Nanobody mutants against a type 11 methyltransferase

Target, methyltransferase type 11 from Pseudomonadota: MTTTHFSEYVEQHSSPQTIFVLGGGPSLKKHDLTPLNTPEHFVICCNQAFQLIPSAKITHHSDYAWWEQYQFRLASEFRGDFITGCGLGNSKTYPKAVTELKITPPTQWEQLFSSTMQVYGNNCGLQAMCIAHLFQPQNIVLIGFDFKTENGQSHGYATENSASIKRYESFWRMFLRDFTDFEKIKAKQWKKVFTDHPLPSIWNINPDSALSIYDRSKNLSDFL

Starting nanobody, numbered sequentially along the chain: QVQLVESGGGLVQAGGSLRLSCAASGRTSDINIMGWYRQAPGKQRELVAAINTDGITDYGDFVKGRFTISRGNAKNTVYLQMNSLSVEDTAVYYCAALILVKDYDEDREGIVKSYWGQGTQVTVSS

Predicted starting complex, target first:
């Protein structure tokens, strides 16, 4: 039997009360995130969000070019786990410190949650939310999951290589559909894998988010 | 275990140049990143320059093109060429070697192992 570092980590941290998942949306600026920057909270950060919450347990990325740019800052400033769902083979490889998760294709939905080394999603935020499910928390709280611009901005933090706002808008419709597809697959697979554990409650704390399929009635303070 | 020896620090006039060297010894085959960090009294340690095994580099924002990190012919030796120095560059400069490998051992030290030199003083006079 082969046990990976991440699968042991998942077992050791099973069933937390709440996992906070930080995306990149502009609504990040609407919150005082300081209370999350402690070891007592379970935080998963997508991309540059690790710079806001350096004490987070997990940083996640889905693009190898992002790793090329940020590996130095991560290696020196972040002590949690480095996780990626970059599913494309290329001539480059990740160092062993990066946990590489295999993408579960939608056509192979029966593989969802069958291994801690697999992830679902076509975007960093969905992959991070899928990772949160592996821990079987009671609550998953999404922060910065907007999928639209606010005040002409696509992100809640400075980006060193800004993509055009129009490019982000062209992808957001596809990403929103992928969340819906994930929920359908999860509904079929959860009971099969996690027979004795109820589904996590998912909360999106931006009431103006284009991602409207999750409960948006609560604020960050309700979970601190 | 990795040992790092820095050299090349000292006193230099503003506008001048210095070249720092760092040689790694010991179990160096696992090193993924080598670089330089600096710390002035009462301030936090900050990235100056880093280079990975593929030759990809990163620099602190304050560098503004004045410094260049490079790798030497010797195994796991890095250099920092510092040009156009100003008084604000005065600090202790530390060589660092970072190993990005998950190493399950009994104490579970985490996923990044870092080794640091003793530091070399750079002083820029006006």
């Amino acid at each position: 039997m082969t046990t990976t570092h991440f699968s042991e980590y998942v077992e050791q941290h099973s069933s937390p009360q709440t996992i906070f998942v930080l995306g990149g949306g502009p609504s990040l600026k609407k919150h005082d995130l300081t209370p999350l920057n402690t070891p007592e909270h379970f935080v998963i950060c997508c991309n540059q969000a690790f710079q806001l919450i350096p004490s987070a347990k997990i940083t996640h990325h889905s693009d190898y070019a992002w790793w090329e740019q940020y590996q130095f800052r991560l290696a020196s400033e972040f002590r949690g786990d480095f996780i990626t769902g970059c599913g494309l083979g290329n001539s480059k490889t990740y160092p062993k410190a990066v946990t590489e998760l295999k993408i579960t294709p939608p056509t192979q939905w029966e593989q969802l949650f069958s291994s801690t080394m697999q992830v679902y999603g076509n975007n960093c935020g969905l992959q991070a939310m899928c990772i949160a499910h592996l821990f079987q928390p009671q609550n998953i709280v999404l922060i910065g999951f907007d999928f639209k611009t606010e005040n002409g901005q696509s992100h809640g933090y400075a980006t060193e290589n800004s993509a055009s706002i129009k490019r982000y808008e062209s992808f957001w419709r596809m990403f929103l559909r992928d969340f819906t597809d994930f929920e359908k697959i999860k509904a079929k697979q959860w009971k099969k894998v996690f027979t004795d554990h109820p589904l996590p409650s998912i909360w999106n704390i931006n009431p103006d988010s284009a991602l409207s399929i999750y409960d948006r009635s609560k604020n960050l303070s309700d979970f601190l | 275990q990795v040992q790092l020896v820095e050299s090349g620090g000292g006193l230099v006039q503003a506008g001048g140049s210095l070249r720092l060297s760092c040689a790694a010894s010991g179990r160096t085959s696992d090193i993924n990143i080598m670089g330089w960090y600096r710390q002035a009294p009462g301030k936090q340690r900050e990235l100056v320059a880093a280079i990975n095994t593929d030759g990809i580099t990163d620099y602190g924002d304050f560098v503004k093109g004045r410094f260049t990190i490079s790798r030497g012919n010797a195994k796991n030796t890095v250099y920092l060429q510092m040009n156009s120095l100003s008084v604000e560059d005065t600090a202790v400069y530390y060589c660092a070697a970072l190993i990005l490998v998950k190493d399950y051992d009994e104490d579970r030290e985490g996923i990044v192992k870092s080794y640091w030199g003793q530091g070399t003083q750079v002083t820029v006079s006006s």

All structures here, and all gains, losses and unchanged outcomes, were estimated by computation rather than measured.

The first mutant, Tyr59Asn in CDR2, was predicted to be neutral. The binder's Tyr59 hydrogen-bonded to target Arg73 through its backbone, and asparagine kept that bond, which probably explains why the side chain mattered little. Binder Ile111 also picked up a contact with target Ala97. The starting design remained the current lead.

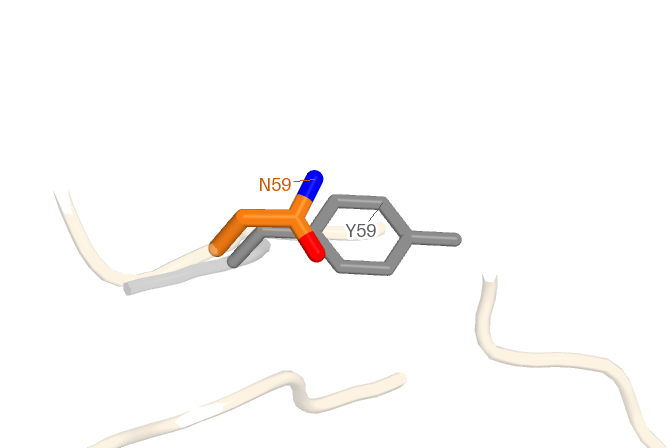
Tyr59Asn, with the old side chain gray and the new one orange; target residues, blue in close-ups, are too distant to appear here. Here and below, any dashes link polar atoms that lie close in one sampled model; the text counts only contacts that most of the models share.

Ala50Phe, also in CDR2, was predicted to bind worse. Alanine had rested against target Phe72, and with phenylalanine in its place the complex could not be modelled reliably. There may be room for a methyl group beside the target's ring, but not for another ring.

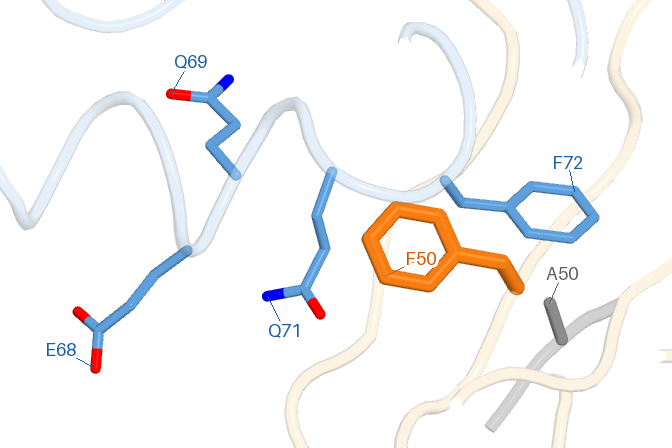
Ala50Phe beside target Glu68, Gln69, Gln71 and Phe72.

The CDR3 mutant Lys102Tyr/Arg108Asn was less likely to bind, by the model. Lys102 had touched target His5 and Ala97 and hydrogen-bonded to target Thr99, while Arg108 had no consistent partner. The mutant's placement was uncertain. Loss of the lysine's contacts is a plausible cause, but neither edit was tested alone.

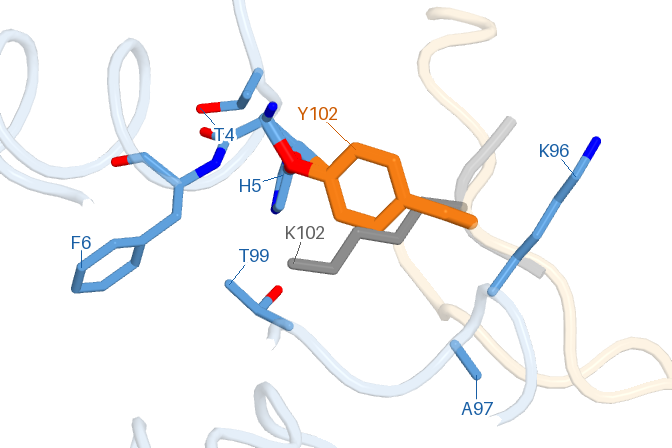
Lys102Tyr with target His5, Lys96, Ala97 and Thr99.

Thr57Ser in CDR2 left predicted binding about the same. Both side chains only grazed target Phe72, so threonine's extra methyl group seemed dispensable. Elsewhere, target Ala97 gained a contact with binder Ile111 and lost its contact with binder Lys102. The edit was not kept.

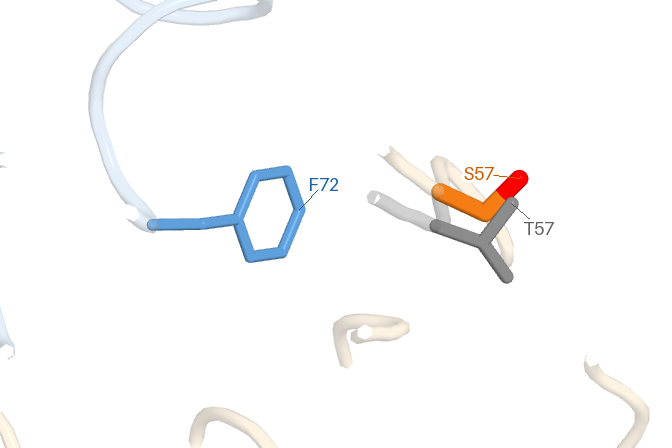
Thr57Ser near target Phe72.

In CDR3, Leu100Tyr was predicted to be deleterious. Leucine had nestled among target Trp67, Ala75 and Pro95, a nonpolar patch well suited to an aliphatic side chain. No dependable binding mode emerged for the mutant, perhaps because tyrosine's rigid ring and polar hydroxyl fit that patch poorly.

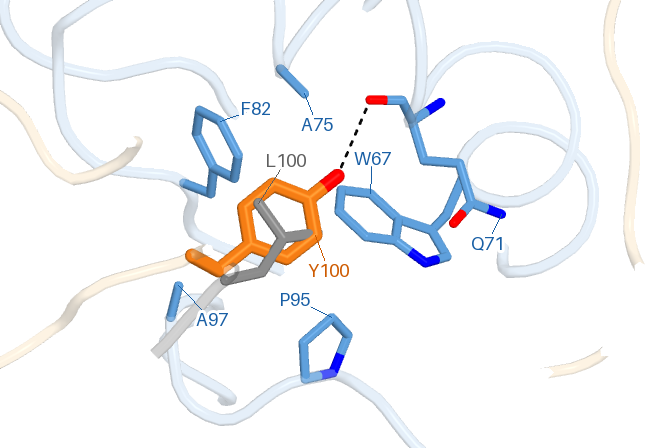
Leu100Tyr among target Trp67, Ala75, Phe82 and Pro95.

With Ile33Glu in CDR1, the nanobody was predicted to bind worse. Isoleucine had lain against target Phe72, and the glutamate version could not be placed with confidence. The edit presumably removed hydrophobic packing while pushing a charge, which prefers water, against the ring.

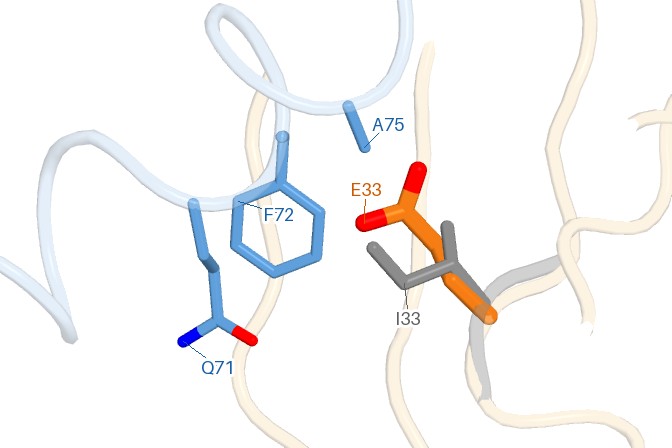
Ile33Glu, superimposed on the current lead's pose, with target Gln71, Phe72 and Ala75.

Leu100Trp/Val112Tyr, both in CDR3, made binding less likely, by the model. Leu100 had occupied the target's Trp67 patch, and Val112 had touched target Ala75 and Phe82. The resulting complex was poorly defined. Bulky aromatics converging on Ala75 may have crowded the site, though either edit could have been responsible.

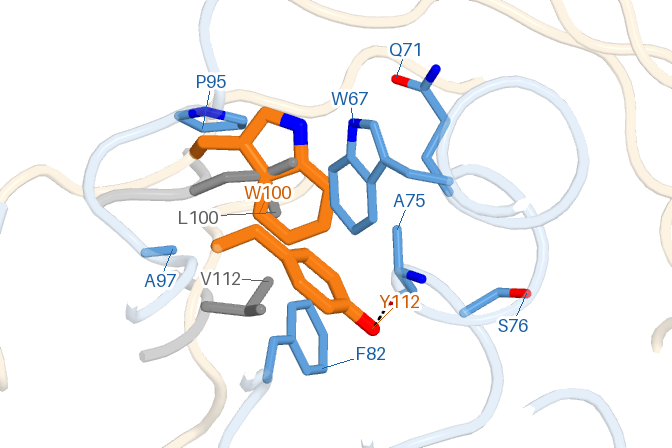
Leu100Trp/Val112Tyr with target Trp67, Ala75, Phe82 and Pro95.

The CDR3 pair Leu98Ile/Lys102Met was predicted to be deleterious. Leu98 had contacted target Ala75, and Lys102 had reached target His5, Ala97 and Thr99. Isoleucine branches closer to the backbone, and methionine lacks lysine's charged, hydrogen-bonding tip. Either difference could have mattered, and the mutant gave no trustworthy structure to inspect.

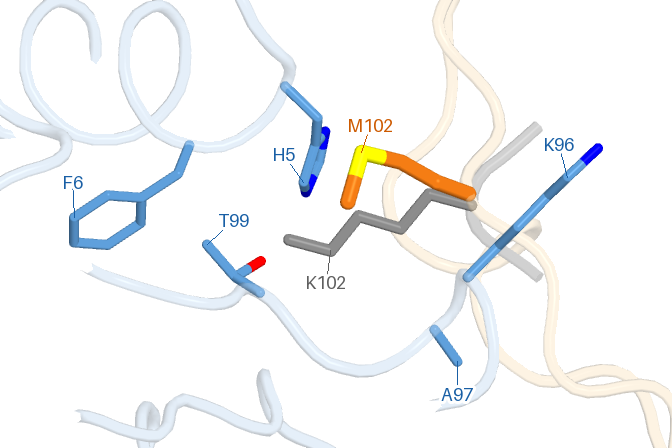
Lys102Met with target His5, Lys96, Ala97 and Thr99.

Asp58Met in CDR2 was predicted to bind worse. Aspartate had leaned on target Phe72 while forming a salt bridge with target Arg73. Methionine cannot pair with that positive charge, a likely reason why the model found no convincing arrangement. The current lead was still the starting design.

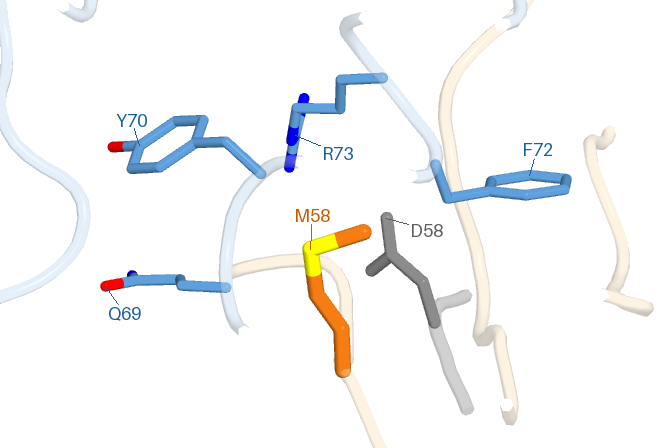
Asp58Met beside target Gln69, Tyr70, Phe72 and Arg73.

Leu98Phe in CDR3 was predicted to bind far better and became the current lead. Leucine had contacted target Ala75, whereas phenylalanine covered both Ala75 and Ser76. Its broad ring probably filled the space over these small helix residues more completely. Binder Ile33 also gained packing against target Gln71. The improvement came even though binder Asp61 lost its salt bridge to target Arg73 and binder Lys102 lost contact with target Ala97.

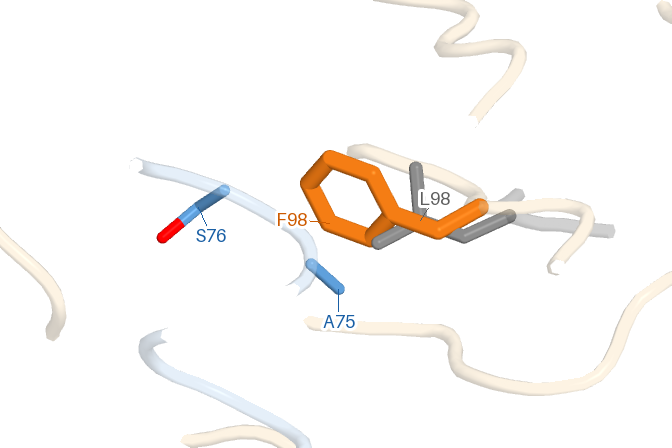
Leu98Phe with target Ala75 and Ser76.

On this background, Lys102Phe in CDR3 was less likely to bind, by the model. Lysine had touched target His5, and phenylalanine touched both His5 and Lys96, so the contacts did not explain the decline. A charged, flexible side chain may suit this position, consistent with the earlier mutants containing tyrosine or methionine here.

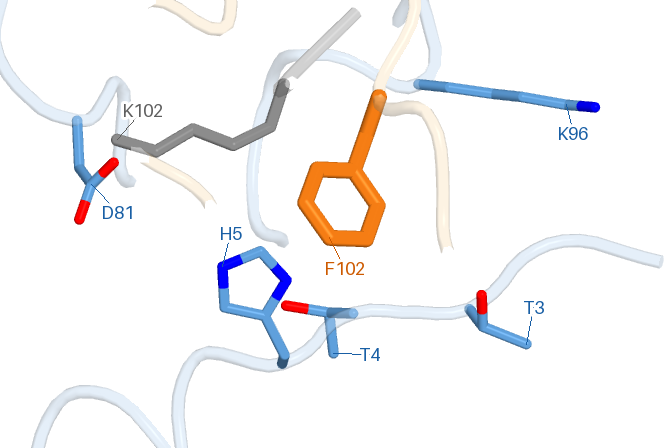
Lys102Phe near target His5, Asp81 and Lys96.

Leu100Tyr/Glu109Ala in CDR3 was predicted to be deleterious. In the current lead, Leu100 sat against target Trp67 and Pro95 and shared a backbone-to-backbone hydrogen bond with target Ala97. Tyrosine extended the packing to target Phe82 and Ala97 but lost that bond, and Ala109 gave up glutamate's faint contact with target Arg79. Hydrogen bonds also appeared from binder Tyr37 to target Ser76 and from binder Tyr104 to the backbone of target Ala97. Since Leu100Tyr alone had also fared worse, the ring may have unsettled the loop despite the added contacts, though a cost from Glu109Ala could not be excluded.

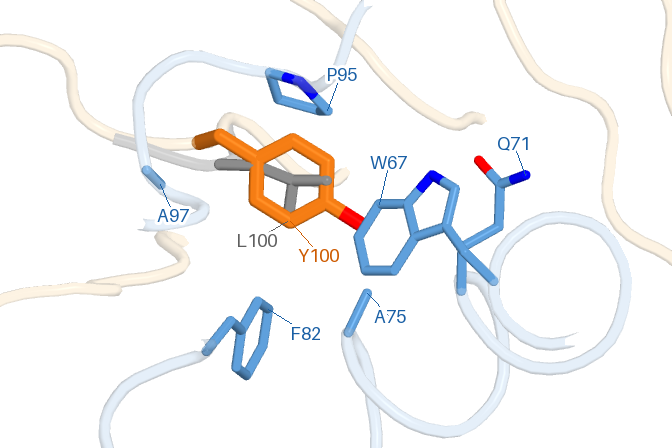
Leu100Tyr among target Trp67, Phe82, Pro95 and Ala97.

The predicted effect of Ile111Gly in CDR3 was neutral. Isoleucine had contacted target Asp81, Phe82 and Ala97, while glycine only brushed Ala97. That packing apparently contributed little, or greater backbone freedom offset its loss. The current lead was unchanged.

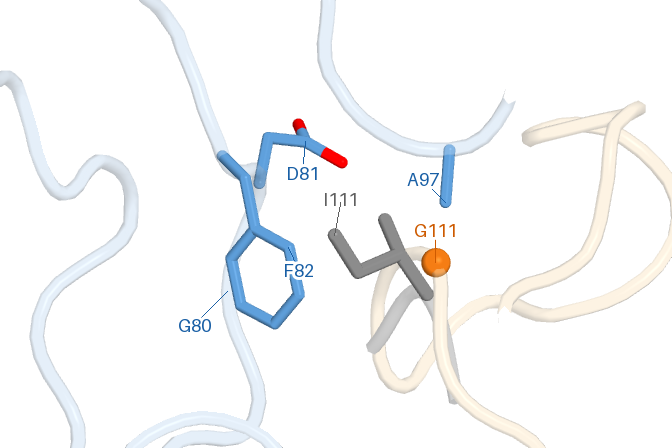
Ile111Gly with target Gly80, Asp81, Phe82 and Ala97.

Ile51Trp/Ile111Pro, in CDR2 and CDR3 respectively, was predicted to be beneficial, and both edits were carried forward. Position 51 scarcely reached target Phe72 before or after. Pro111 kept the packing against target Phe82 and Ala97 and traded Asp81 for Gly80. In the binder's framework, Tyr37 gained a hydrogen bond to the backbone of target Phe72, and Leu47 came to rest against the same residue. Proline may have stiffened CDR3 in a useful shape, or tryptophan may have adjusted CDR2; the gain could be credited only to the pair.

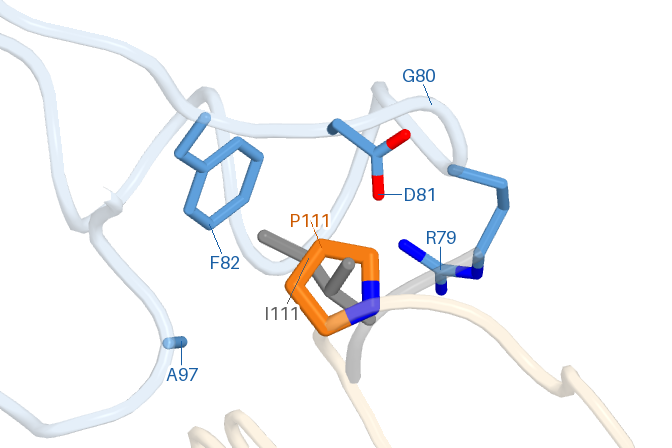
Ile111Pro with target Gly80, Asp81, Phe82 and Ala97.

Val101Asn in CDR3 was more likely to bind, by the model, and became the current lead. Valine had only skimmed target Lys96 and Ala97. Asparagine lay against target Pro95 and hydrogen-bonded to the backbone of Lys96, which valine's side chain cannot do. Nearby, binder Leu100 gained a backbone-to-backbone bond with target Lys96 and packing against Ala97, and binder Asp103 formed a salt bridge with that lysine. The amide seemed to help draw CDR3 alongside this target loop.

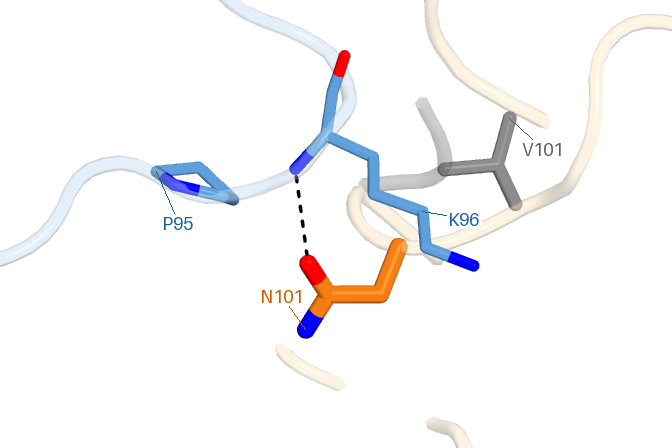
Val101Asn with target Pro95 and Lys96, the Val101 binder superimposed on the mutant's pose.

Tyr104Thr/Arg108Gln in CDR3 was predicted to bind about as well as the current lead and was not kept. Threonine lost tyrosine's contact with target His5, and position 108 had no lasting contact in either form. The His5 contact therefore appeared dispensable.

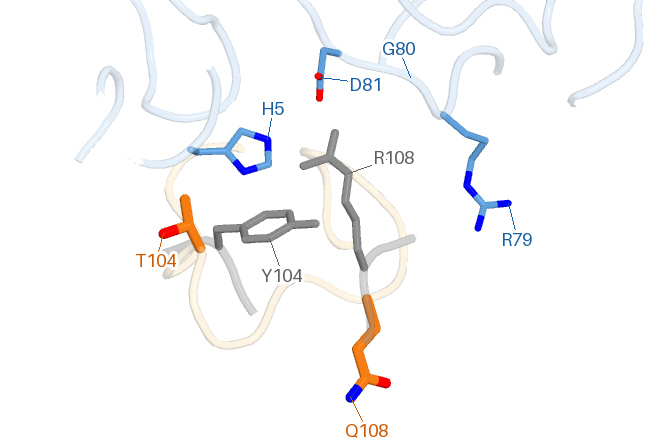
Tyr104Thr/Arg108Gln with target His5, Arg79, Gly80 and Asp81.

The best design overall carried Ile51Trp/Leu98Phe/Val101Asn/Ile111Pro and was predicted to bind far better than the start.

Final nanobody: QVQLVESGGGLVQAGGSLRLSCAASGRTSDINIMGWYRQAPGKQRELVAAWNTDGITDYGDFVKGRFTISRGNAKNTVYLQMNSLSVEDTAVYYCAAFILNKDYDEDREGPVKSYWGQGTQVTVSS

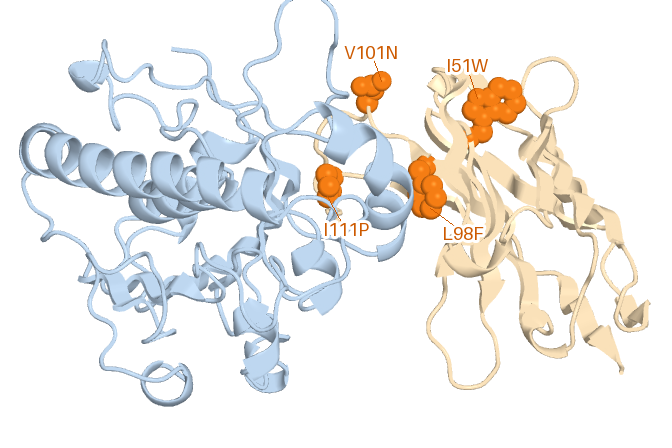
The whole final complex, with the target pale blue, the binder pale orange and the side chains that differ from the start as orange spheres.

The predictions favor a binder that covers the target helix around Phe72 to Ser76 and pairs with the target loop from Pro95 to Ala97. Around target Phe72, they favor hydrophobic Ile33 and small Ala50 on the binder, with acidic Asp58 facing target Arg73; binder Tyr37, Leu47, Asn52 and Ile56 complete this surface but were not varied. In CDR3, they favor aromatic Phe98 over target Ala75 and Ser76, aliphatic Leu100 against target Trp67 and Pro95, and hydrogen-bonding Asn101 at the backbone of target Lys96. Binder Pro111, beside target Phe82, is favored together with Trp51. Binder positions 57, 59, 104 and 108 tolerated the substitutions in the neutral mutants. The predictions argue against a bulky ring at binder position 50, a negative charge at 33, removing the acid at 58, large aromatics at 100, and replacing Lys102 with a hydrophobic side chain.